# Fitting a nanobody to an acidic helical surface

A helical surface crowded with glutamates poses a chemical problem. Its nonpolar side chains offer places to grip, but covering them can also strip water from neighboring carboxylates, which then need new partners. Gas vesicle protein K from Halobacteria presented such a surface to a 120-residue nanobody. All structures and binding outcomes here are computational predictions, and none was measured experimentally.

Target sequence, possibly a single domain: MELTVDDENDIQSGLTSLVVTVVELLVEALEREAVRRMESGDLSNEEIERLGQQLHRLELELERLKTEQQIEDDVDSFRGQLDDIIDDALRNIVDEEGVG

Starting nanobody: QVQLVESGGGLVQPGGSLRLSCAASGFTISKYAMSWVRQAPGEGFEWVSSILRSGAIIDGDSAKGRFTTSRDDAKNTLYLQMSNLQPEDTGVYYCATGFVIIRPSEDYSWGQGTQVTVSS

Structure prediction before any mutation:
Amino acid sequence: MELTVDDENDIQSGLTSLVVTVVELLVEALEREAVRRMESGDLSNEEIERLGQQLHRLELELERLKTEQQIEDDVDSFRGQLDDIIDDALRNIVDEEGVG
Amino acid sequence: QVQLVESGGGLVQPGGSLRLSCAASGFTISKYAMSWVRQAPGEGFEWVSSILRSGAIIDGDSAKGRFTTSRDDAKNTLYLQMSNLQPEDTGVYYCATGFVIIRPSEDYSWGQGTQVTVSS
């Protein structure tokens, strides 16, 4: 089956939005891991500062890419759908374990 | 144009409370880790707290148990609720983009700060 130009652009935009969404989730996981290592004392002040600078630069690059590709809404939509799925799953785990 | 404007500082007696605000324009604060940092006269910067993209909050030693950081995404505003303030909390309070800020960087956006003075 031959793809049209419009179909090809939709696939590329959708794939780009998915990749950026995954990278955003990875940034957030890296932030959480950095917190754990800070709290355990595994990182020096210089390492914490360097890590923080790198995470911030990645945040800047992600926002620039989303703007250049005009995918902010698509990425926000994917994030919202994933957050709802995760929240529902967590709610089910809490209910199965009891009140509270 | 990226801008951060802190407000809500002032003079308060020991044990008192203040709520600081950081209004952001030109960018969406929920897309970045954001931090509160303070500087007492003649001293370096002290990291106070951060809020991550996820909404998770990390408090520095000075903030634990006394300060609460929050973010209102609809107003694009970061808050610091301070309670049980002591003279040692006196200083200029800044908000900035970034995760755990120990020293300035060109990559961070900073406000001009708001003065908090705790005195009898």

Numbering is sequential along each chain and follows no antibody scheme. All mutations were in the nanobody. A script made each candidate from the incumbent, the best design at that point.

## Y32F, V100F and R103T

In CDR1, Y32 lay against target H56, E59, L60 and E63. In CDR3, V100 touched target M38 and I48, and R103 formed a salt bridge with target E49. The candidate ranked better than the starting design and became the incumbent.

F32 kept the tyrosine's contacts, while F100 extended to target N45 and E49. T103 replaced the salt bridge with side-chain and backbone hydrogen bonds, and the nanobody's I102 backbone also bonded to E49. Broader packing and added hydrogen bonding may both have helped.

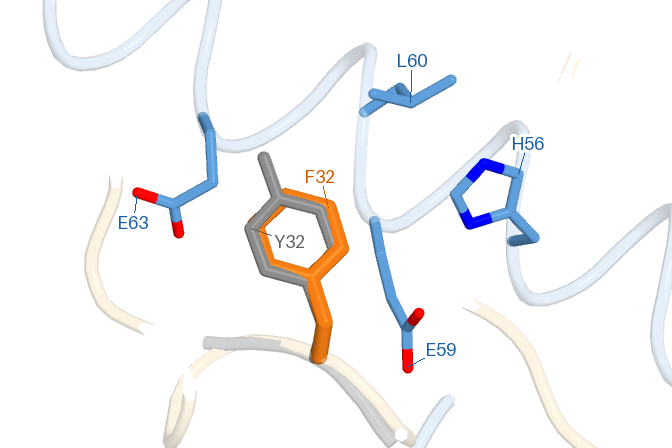
Y32F is shown with target H56, E59, L60 and E63, with the old side chain gray, the new one orange and target residues blue. In every panel, a dashed line is a polar contact in that particular model; the discussion ignores those that don't recur across predictions.

## F32N, L52N and F100V

The rings of F32 and F100 covered the target patches around L60 and M38, respectively, and L52 in CDR2 touched target E31. Predicted binding was far worse, and the model could not place the nanobody reliably. Shrinking both aromatic residues while making position 52 polar probably removed too much nonpolar surface.

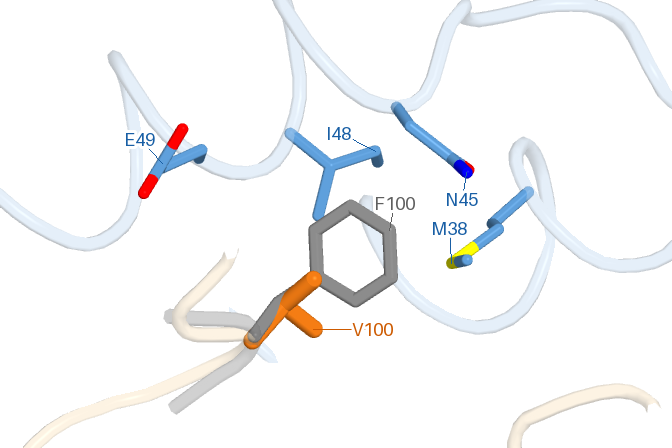
F100V is shown beside target M38, N45, I48 and E49.

## L52N, I58M and F99L

L52 rested on target E31, I58 of CDR2 on V35 and M38, and F99 of CDR3 on A34, I48 and G52. This candidate ranked worse.

N52 hydrogen-bonded to target E31, but M58 lost M38, and L99 left the phenylalanine's site for E31. Target alanine and glycine leave room for a flat ring, a space that leucine may have filled poorly.

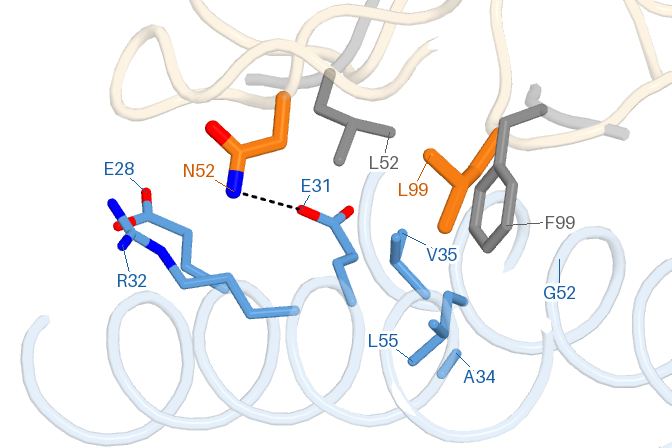
F99L and L52N appear with target E31, A34, V35 and G52.

## I58A, I102K and Y108L

I58 contacted target V35 and M38. In CDR3, I102 touched target N45 and E49, and Y108 lay on H56. The ranking was essentially unchanged, so the incumbent stayed.

A58 retained only target V35, K102 touched E49 without a salt bridge, and L108 still met H56. The nanobody's L52 gained target R32 and V35. Either these positions were tolerant or the gains offset the losses.

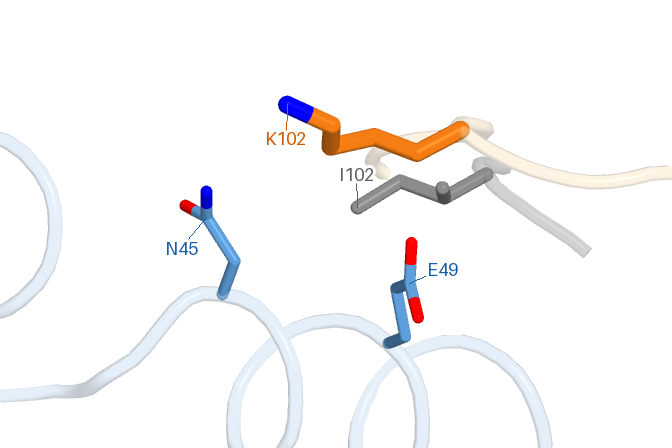
I102K is drawn next to target N45 and E49.

## L52I and F99Y

L52 touched target E31, while F99 occupied the surface formed by target A34, I48 and G52. The candidate was predicted to bind worse.

I52 added target V35. Y99 hydrogen-bonded to target E31 and E59 and touched L55 and H56, but gave up A34 and I48. The hydroxyl may have drawn the ring toward the carboxylates, at a cost in packing that the new bonds did not repay.

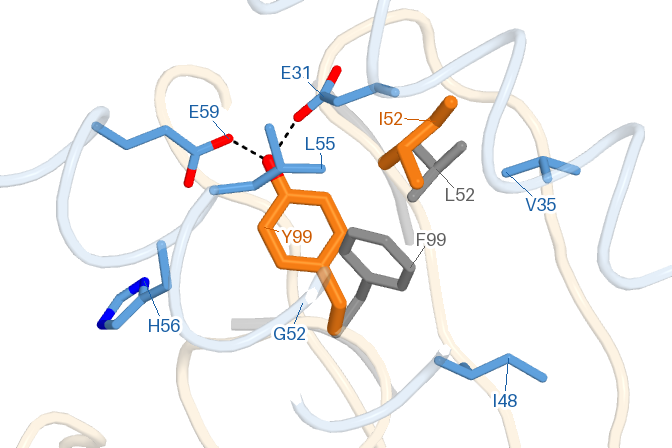
F99Y and L52I are shown among target E31, V35, I48, G52 and E59.

## F100Y and D107G

F100 spanned target M38, N45, I48 and E49. D107 in CDR3 made a salt bridge with target R57 and a backbone hydrogen bond to H56. The result ranked below the incumbent.

Y100 preserved the ring's contacts and G107 the backbone bond, but the salt bridge vanished. That loss was the most visible explanation, although added loop flexibility or the new hydroxyl could have contributed.

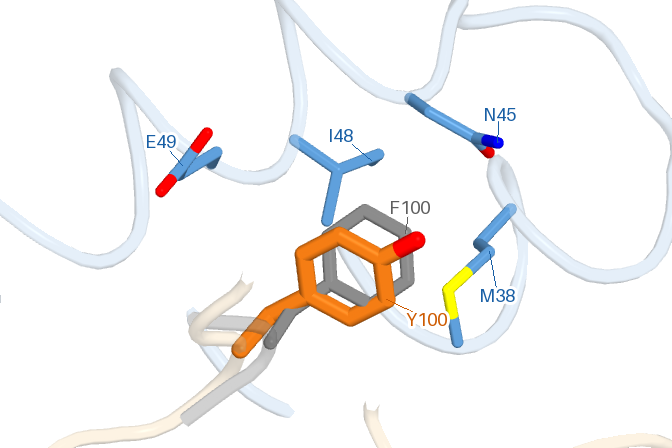
F100Y appears against target M38, N45, I48 and E49.

## T97Q, F99K and I102H

Within CDR3, T97 hydrogen-bonded to target H56, F99 covered A34, I48 and G52, and I102 touched N45 and E49. Binding was predicted to be worse.

Q97 bonded to target H56 through the backbone, and H102 lost N45. K99 formed salt bridges with target E31 and E59 but left A34 and I48, while the nanobody's A33 and R53 lost backbone bonds. Complementary charge apparently could not make up for the disrupted fit.

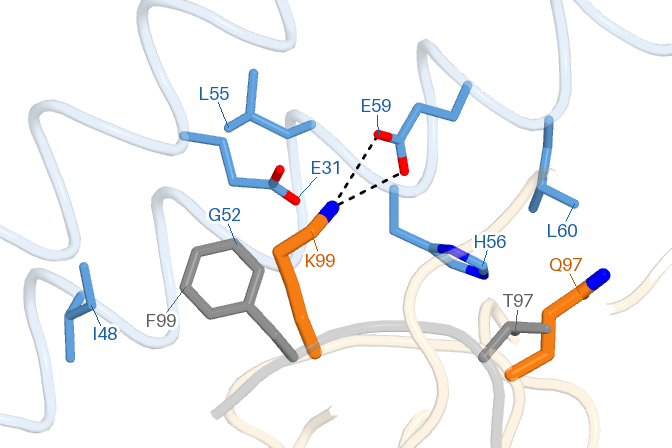
F99K and T97Q are shown with target E31, I48, G52, H56 and E59.

## A33P and S109A

The backbone of A33 in CDR1 hydrogen-bonded to target E59, whereas S109 in CDR3 had no lasting target contact. The candidate ranked far worse.

P33 touched target E59 without bonding to it, the nanobody's R53 lost target E31, and A109 made no steady contact. Proline has no amide hydrogen to donate, making A33P the likelier cause.

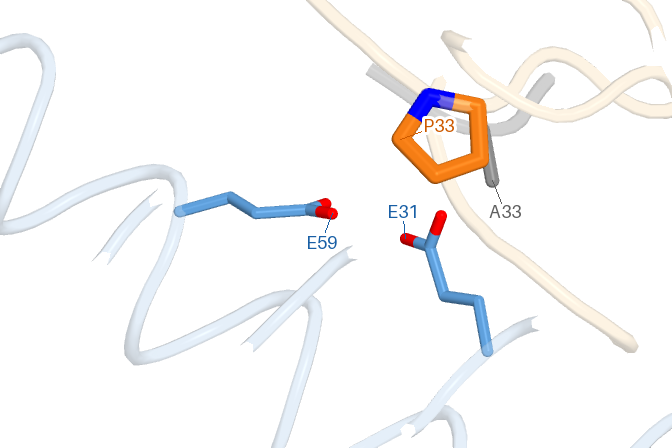
A33P is drawn beside target E31 and E59.

## F32I and T103R

F32 lay across target H56, E59, L60 and E63, and T103 hydrogen-bonded to target E49. With both mutations, the nanobody was predicted to bind worse.

I32 lost target H56 and L60, suggesting that a branched chain could not match the ring's reach. R103 kept only the backbone bond to target E49 and did not recover its original salt bridge.

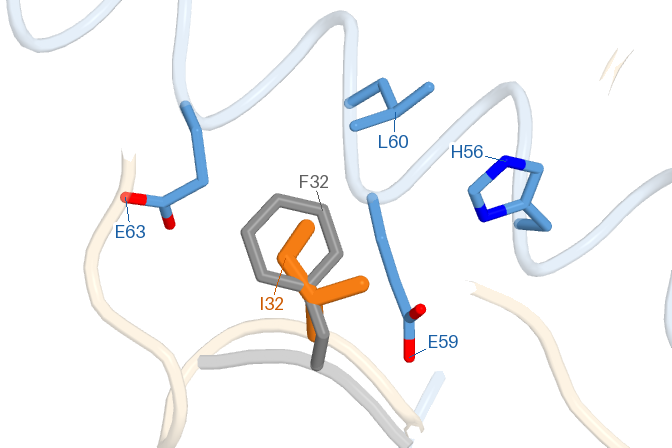
F32I appears with target H56, E59, L60 and E63.

## R53H, F100N and I102R

R53 in CDR2 formed salt bridges with target E24 and E28 and also contacted E31 and E59. F100 covered the target patch around M38 and I48, and I102 met N45 and E49. This combination ranked far worse.

H53 exchanged the salt bridges for hydrogen bonds to target E28 and E59. N100 held only I48, and R102 touched N45 and E49 without an ion pair. Uncovering the nonpolar patch was a plausible major cost.

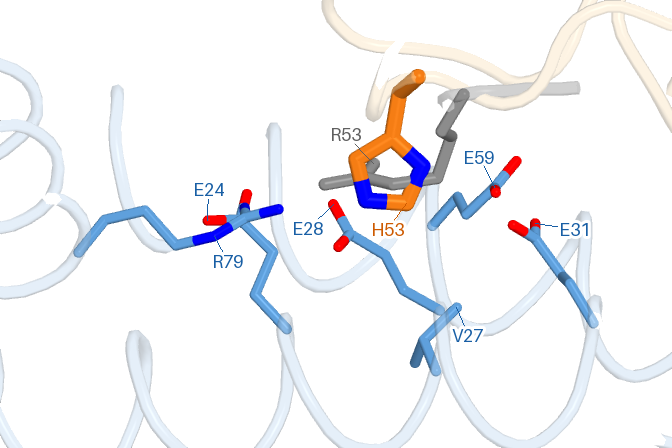
R53H is shown among target E24, E28, E31 and E59.

## F32Y and A33Y

F32 touched target H56, E59, L60 and E63, and neighboring A33 bonded to E59 through its backbone. Predicted binding was far worse, with no dependable model of the complex. Because the starting design had accommodated Y32, crowding by Y33 was the stronger suspect.

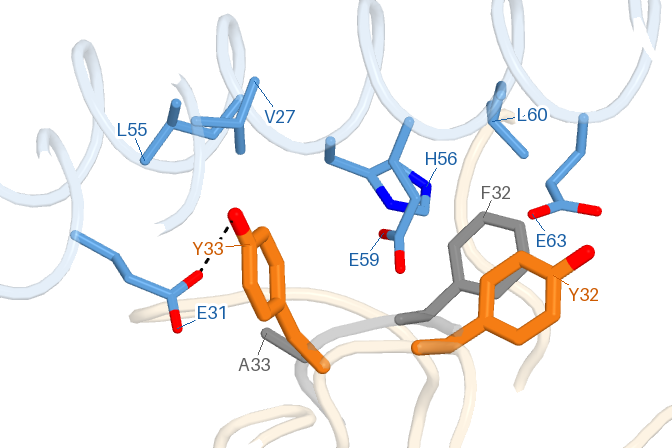
F32Y and A33Y are drawn near target E31, H56, E59 and L60.

## G98V and F99D

G98 in CDR3 only grazed target H56, while F99 sat on target A34, I48 and G52. The candidate ranked far worse.

The nanobody shifted on the target. V98 met target M38, and D99 hydrogen-bonded to H56 but lay near the like-charged E59. Repulsion, loss of the ring and added bulk at the glycine could each have displaced it.

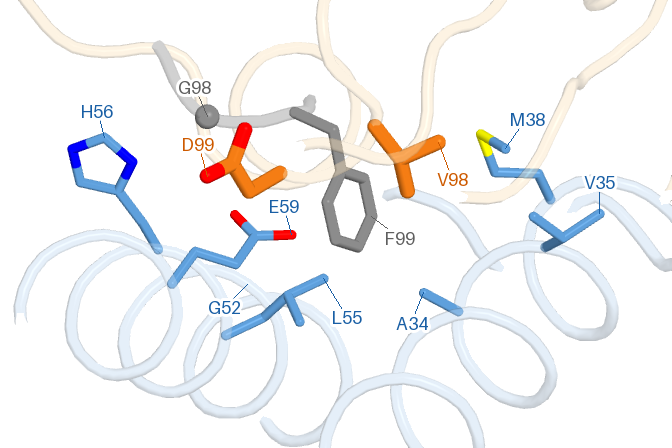
F99D and G98V appear with target M38, G52, H56 and E59.

## I58V and Y108Q

I58 contacted target V35 and M38, and Y108 rested against target H56. This candidate was predicted to bind better and took over as incumbent.

V58 retained the isoleucine's partners, Q108 only brushed target H56, and the nanobody's F99 lost target A34. These contacts did not explain the improvement.

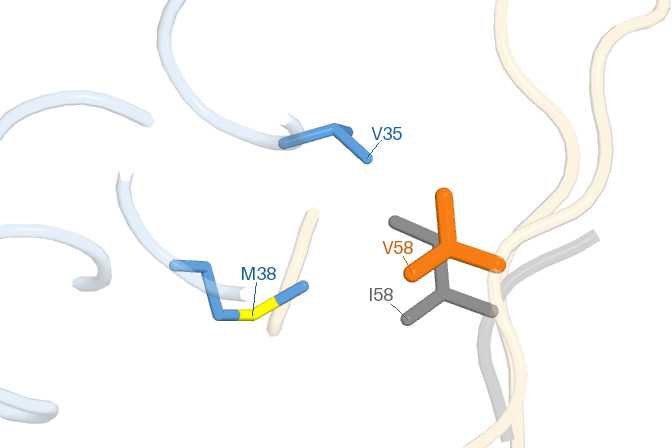
I58V is shown beside target V35 and M38.

## L52I, R53Q and I102R

L52 touched target E31. R53 paired with target E24 and E28 but also lay near the like-charged R79, and I102 contacted E49. The candidate ranked better, and all its mutations passed into the new incumbent.

I52 spread across target E31, R32 and V35. Q53 gave up the salt bridges but hydrogen-bonded to E31 and E59, with no charge to repel R79. R102 reached N45 and formed a salt bridge with E49, and the nanobody's F99 regained target A34. Any of these could have helped. L52I and I102R had each appeared in poorer candidates, so their value may have depended on the accompanying mutations.

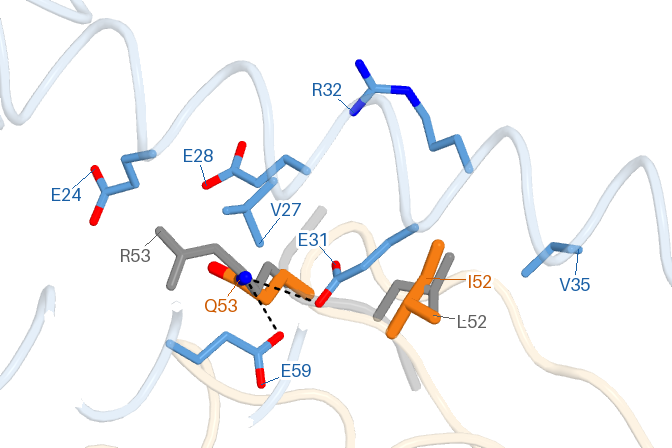
R53Q and L52I are drawn among target E28, E31, R32, V35 and E59.

## I52H and Q53E

I52 lay on target E31, R32 and V35, and Q53 hydrogen-bonded to target E31 and E59. The candidate ranked far worse and yielded no trustworthy binding geometry. Glutamate would have put a carboxylate among carboxylates in place of a hydrogen-bond donor, and histidine may have fitted poorly against target V35.

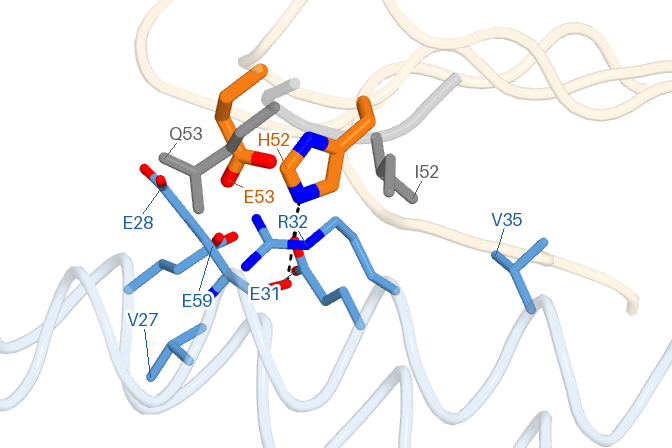
Q53E and I52H are shown near target E28, E31, V35 and E59.

## F32Y, F100D and R102H

F32 covered the target patch around L60, F100 spanned target M38, N45, I48 and E49, and R102 paired with E49. Binding was predicted to be far worse, and the nanobody's placement was uncertain. Aspartate would have replaced a large nonpolar surface with negative charge near target E49, just as the arginine's compensating charge was removed.

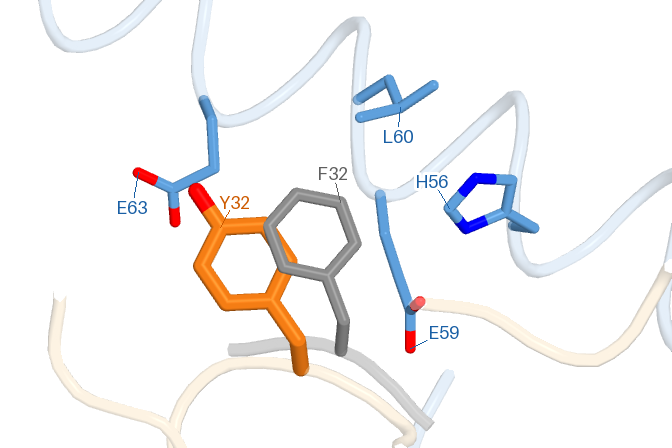
F32Y appears beside target H56, E59, L60 and E63.

## I52R, G98A and Q108E

I52 contacted target E31, R32 and V35, while G98 and Q108 each skimmed target H56. The ranking was far worse, and no reliable complex emerged. R52 might have been repelled by target R32, A98 might have strained the loop, and E108 added negative charge opposite an acidic target.

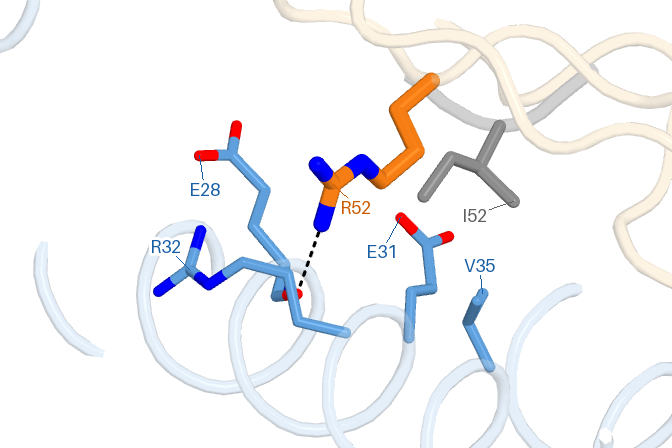
I52R is drawn with target E28, E31, R32 and V35.

## F32Y, A33Y and R102H

F32 lay over target H56, E59, L60 and E63, the A33 backbone bonded to E59, and R102 formed a salt bridge with E49. This candidate was predicted to bind far worse, with its position unresolved. The same tyrosine pair had given that outcome when introduced into an earlier incumbent, so R102H was probably not needed to explain it.

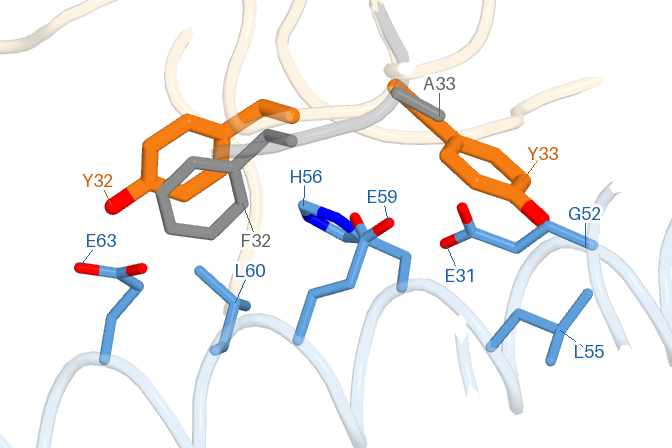
F32Y and A33Y are shown near target E31, H56, E59 and E63.

## Q53Y, F100A and R102K

Q53 hydrogen-bonded to target E31 and E59, F100 covered the target patch around M38 and I48, and R102 paired with E49. The candidate ranked far worse.

Y53 kept target E28 and the backbone bond to E31 but lost the side-chain bonds. A100 scarcely reached the target, and K102 touched E49 without a salt bridge. The loss was probably shared between CDR2 and CDR3.

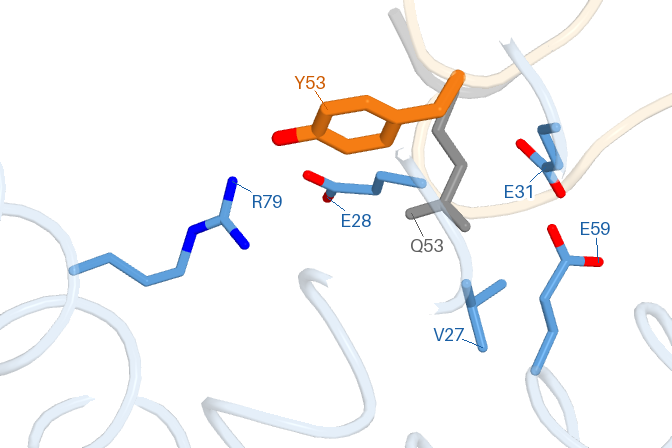
Q53Y appears among target E28, E31 and E59.

## The resulting design

The best design was the incumbent produced by L52I, R53Q and I102R, which also carried Y32F, I58V, V100F, R103T and Y108Q. It ranked far better than the starting nanobody, and its interface was predicted with confidence.

Final nanobody: QVQLVESGGGLVQPGGSLRLSCAASGFTISKFAMSWVRQAPGEGFEWVSSIIQSGAIVDGDSAKGRFTTSRDDAKNTLYLQMSNLQPEDTGVYYCATGFFIRTPSEDQSWGQGTQVTVSS

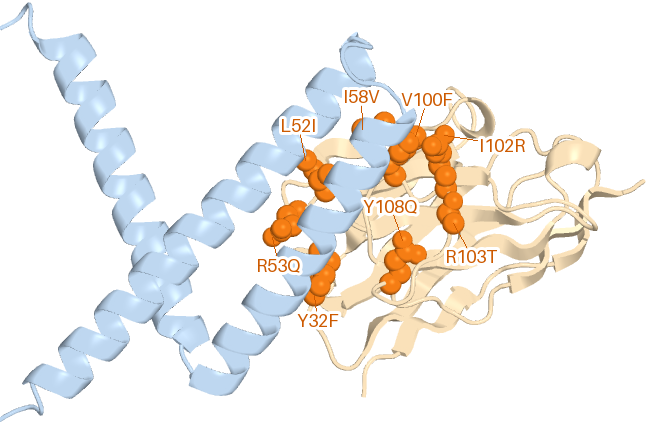
The whole final complex shows the target in pale blue, the nanobody in pale orange and side chains that differ from the start as orange spheres.

## What the target asked of a binder

Every candidate combined mutations, so preferences at single positions remained inferences. The predictions favored phenylalanine at nanobody positions 32, 99 and 100: F32 over target H56 and L60, F99 over A34, I48 and G52, and F100 over M38 and I48. Branched aliphatic side chains at nanobody positions 52 and 58 extended this cover around target V35, alongside framework W47 on target M38.

Around that packing, the predictions favored well-placed polar partners. The nanobody's small A33 offered its backbone to target E59, and neutral Q53 bonded to target E31 and E59. Nanobody R102 and T103 engaged target E49, while T97 and D107 held target H56, with D107 also pairing with target R57.

The predictions disfavored shrinking the phenylalanines or making them polar, placing proline or tyrosine at nanobody position 33, enlarging its G98, and introducing carboxylates near the target's glutamates. Positive charge alone was no remedy on this acidic surface: the favored design satisfied the glutamates while keeping the nonpolar patches covered.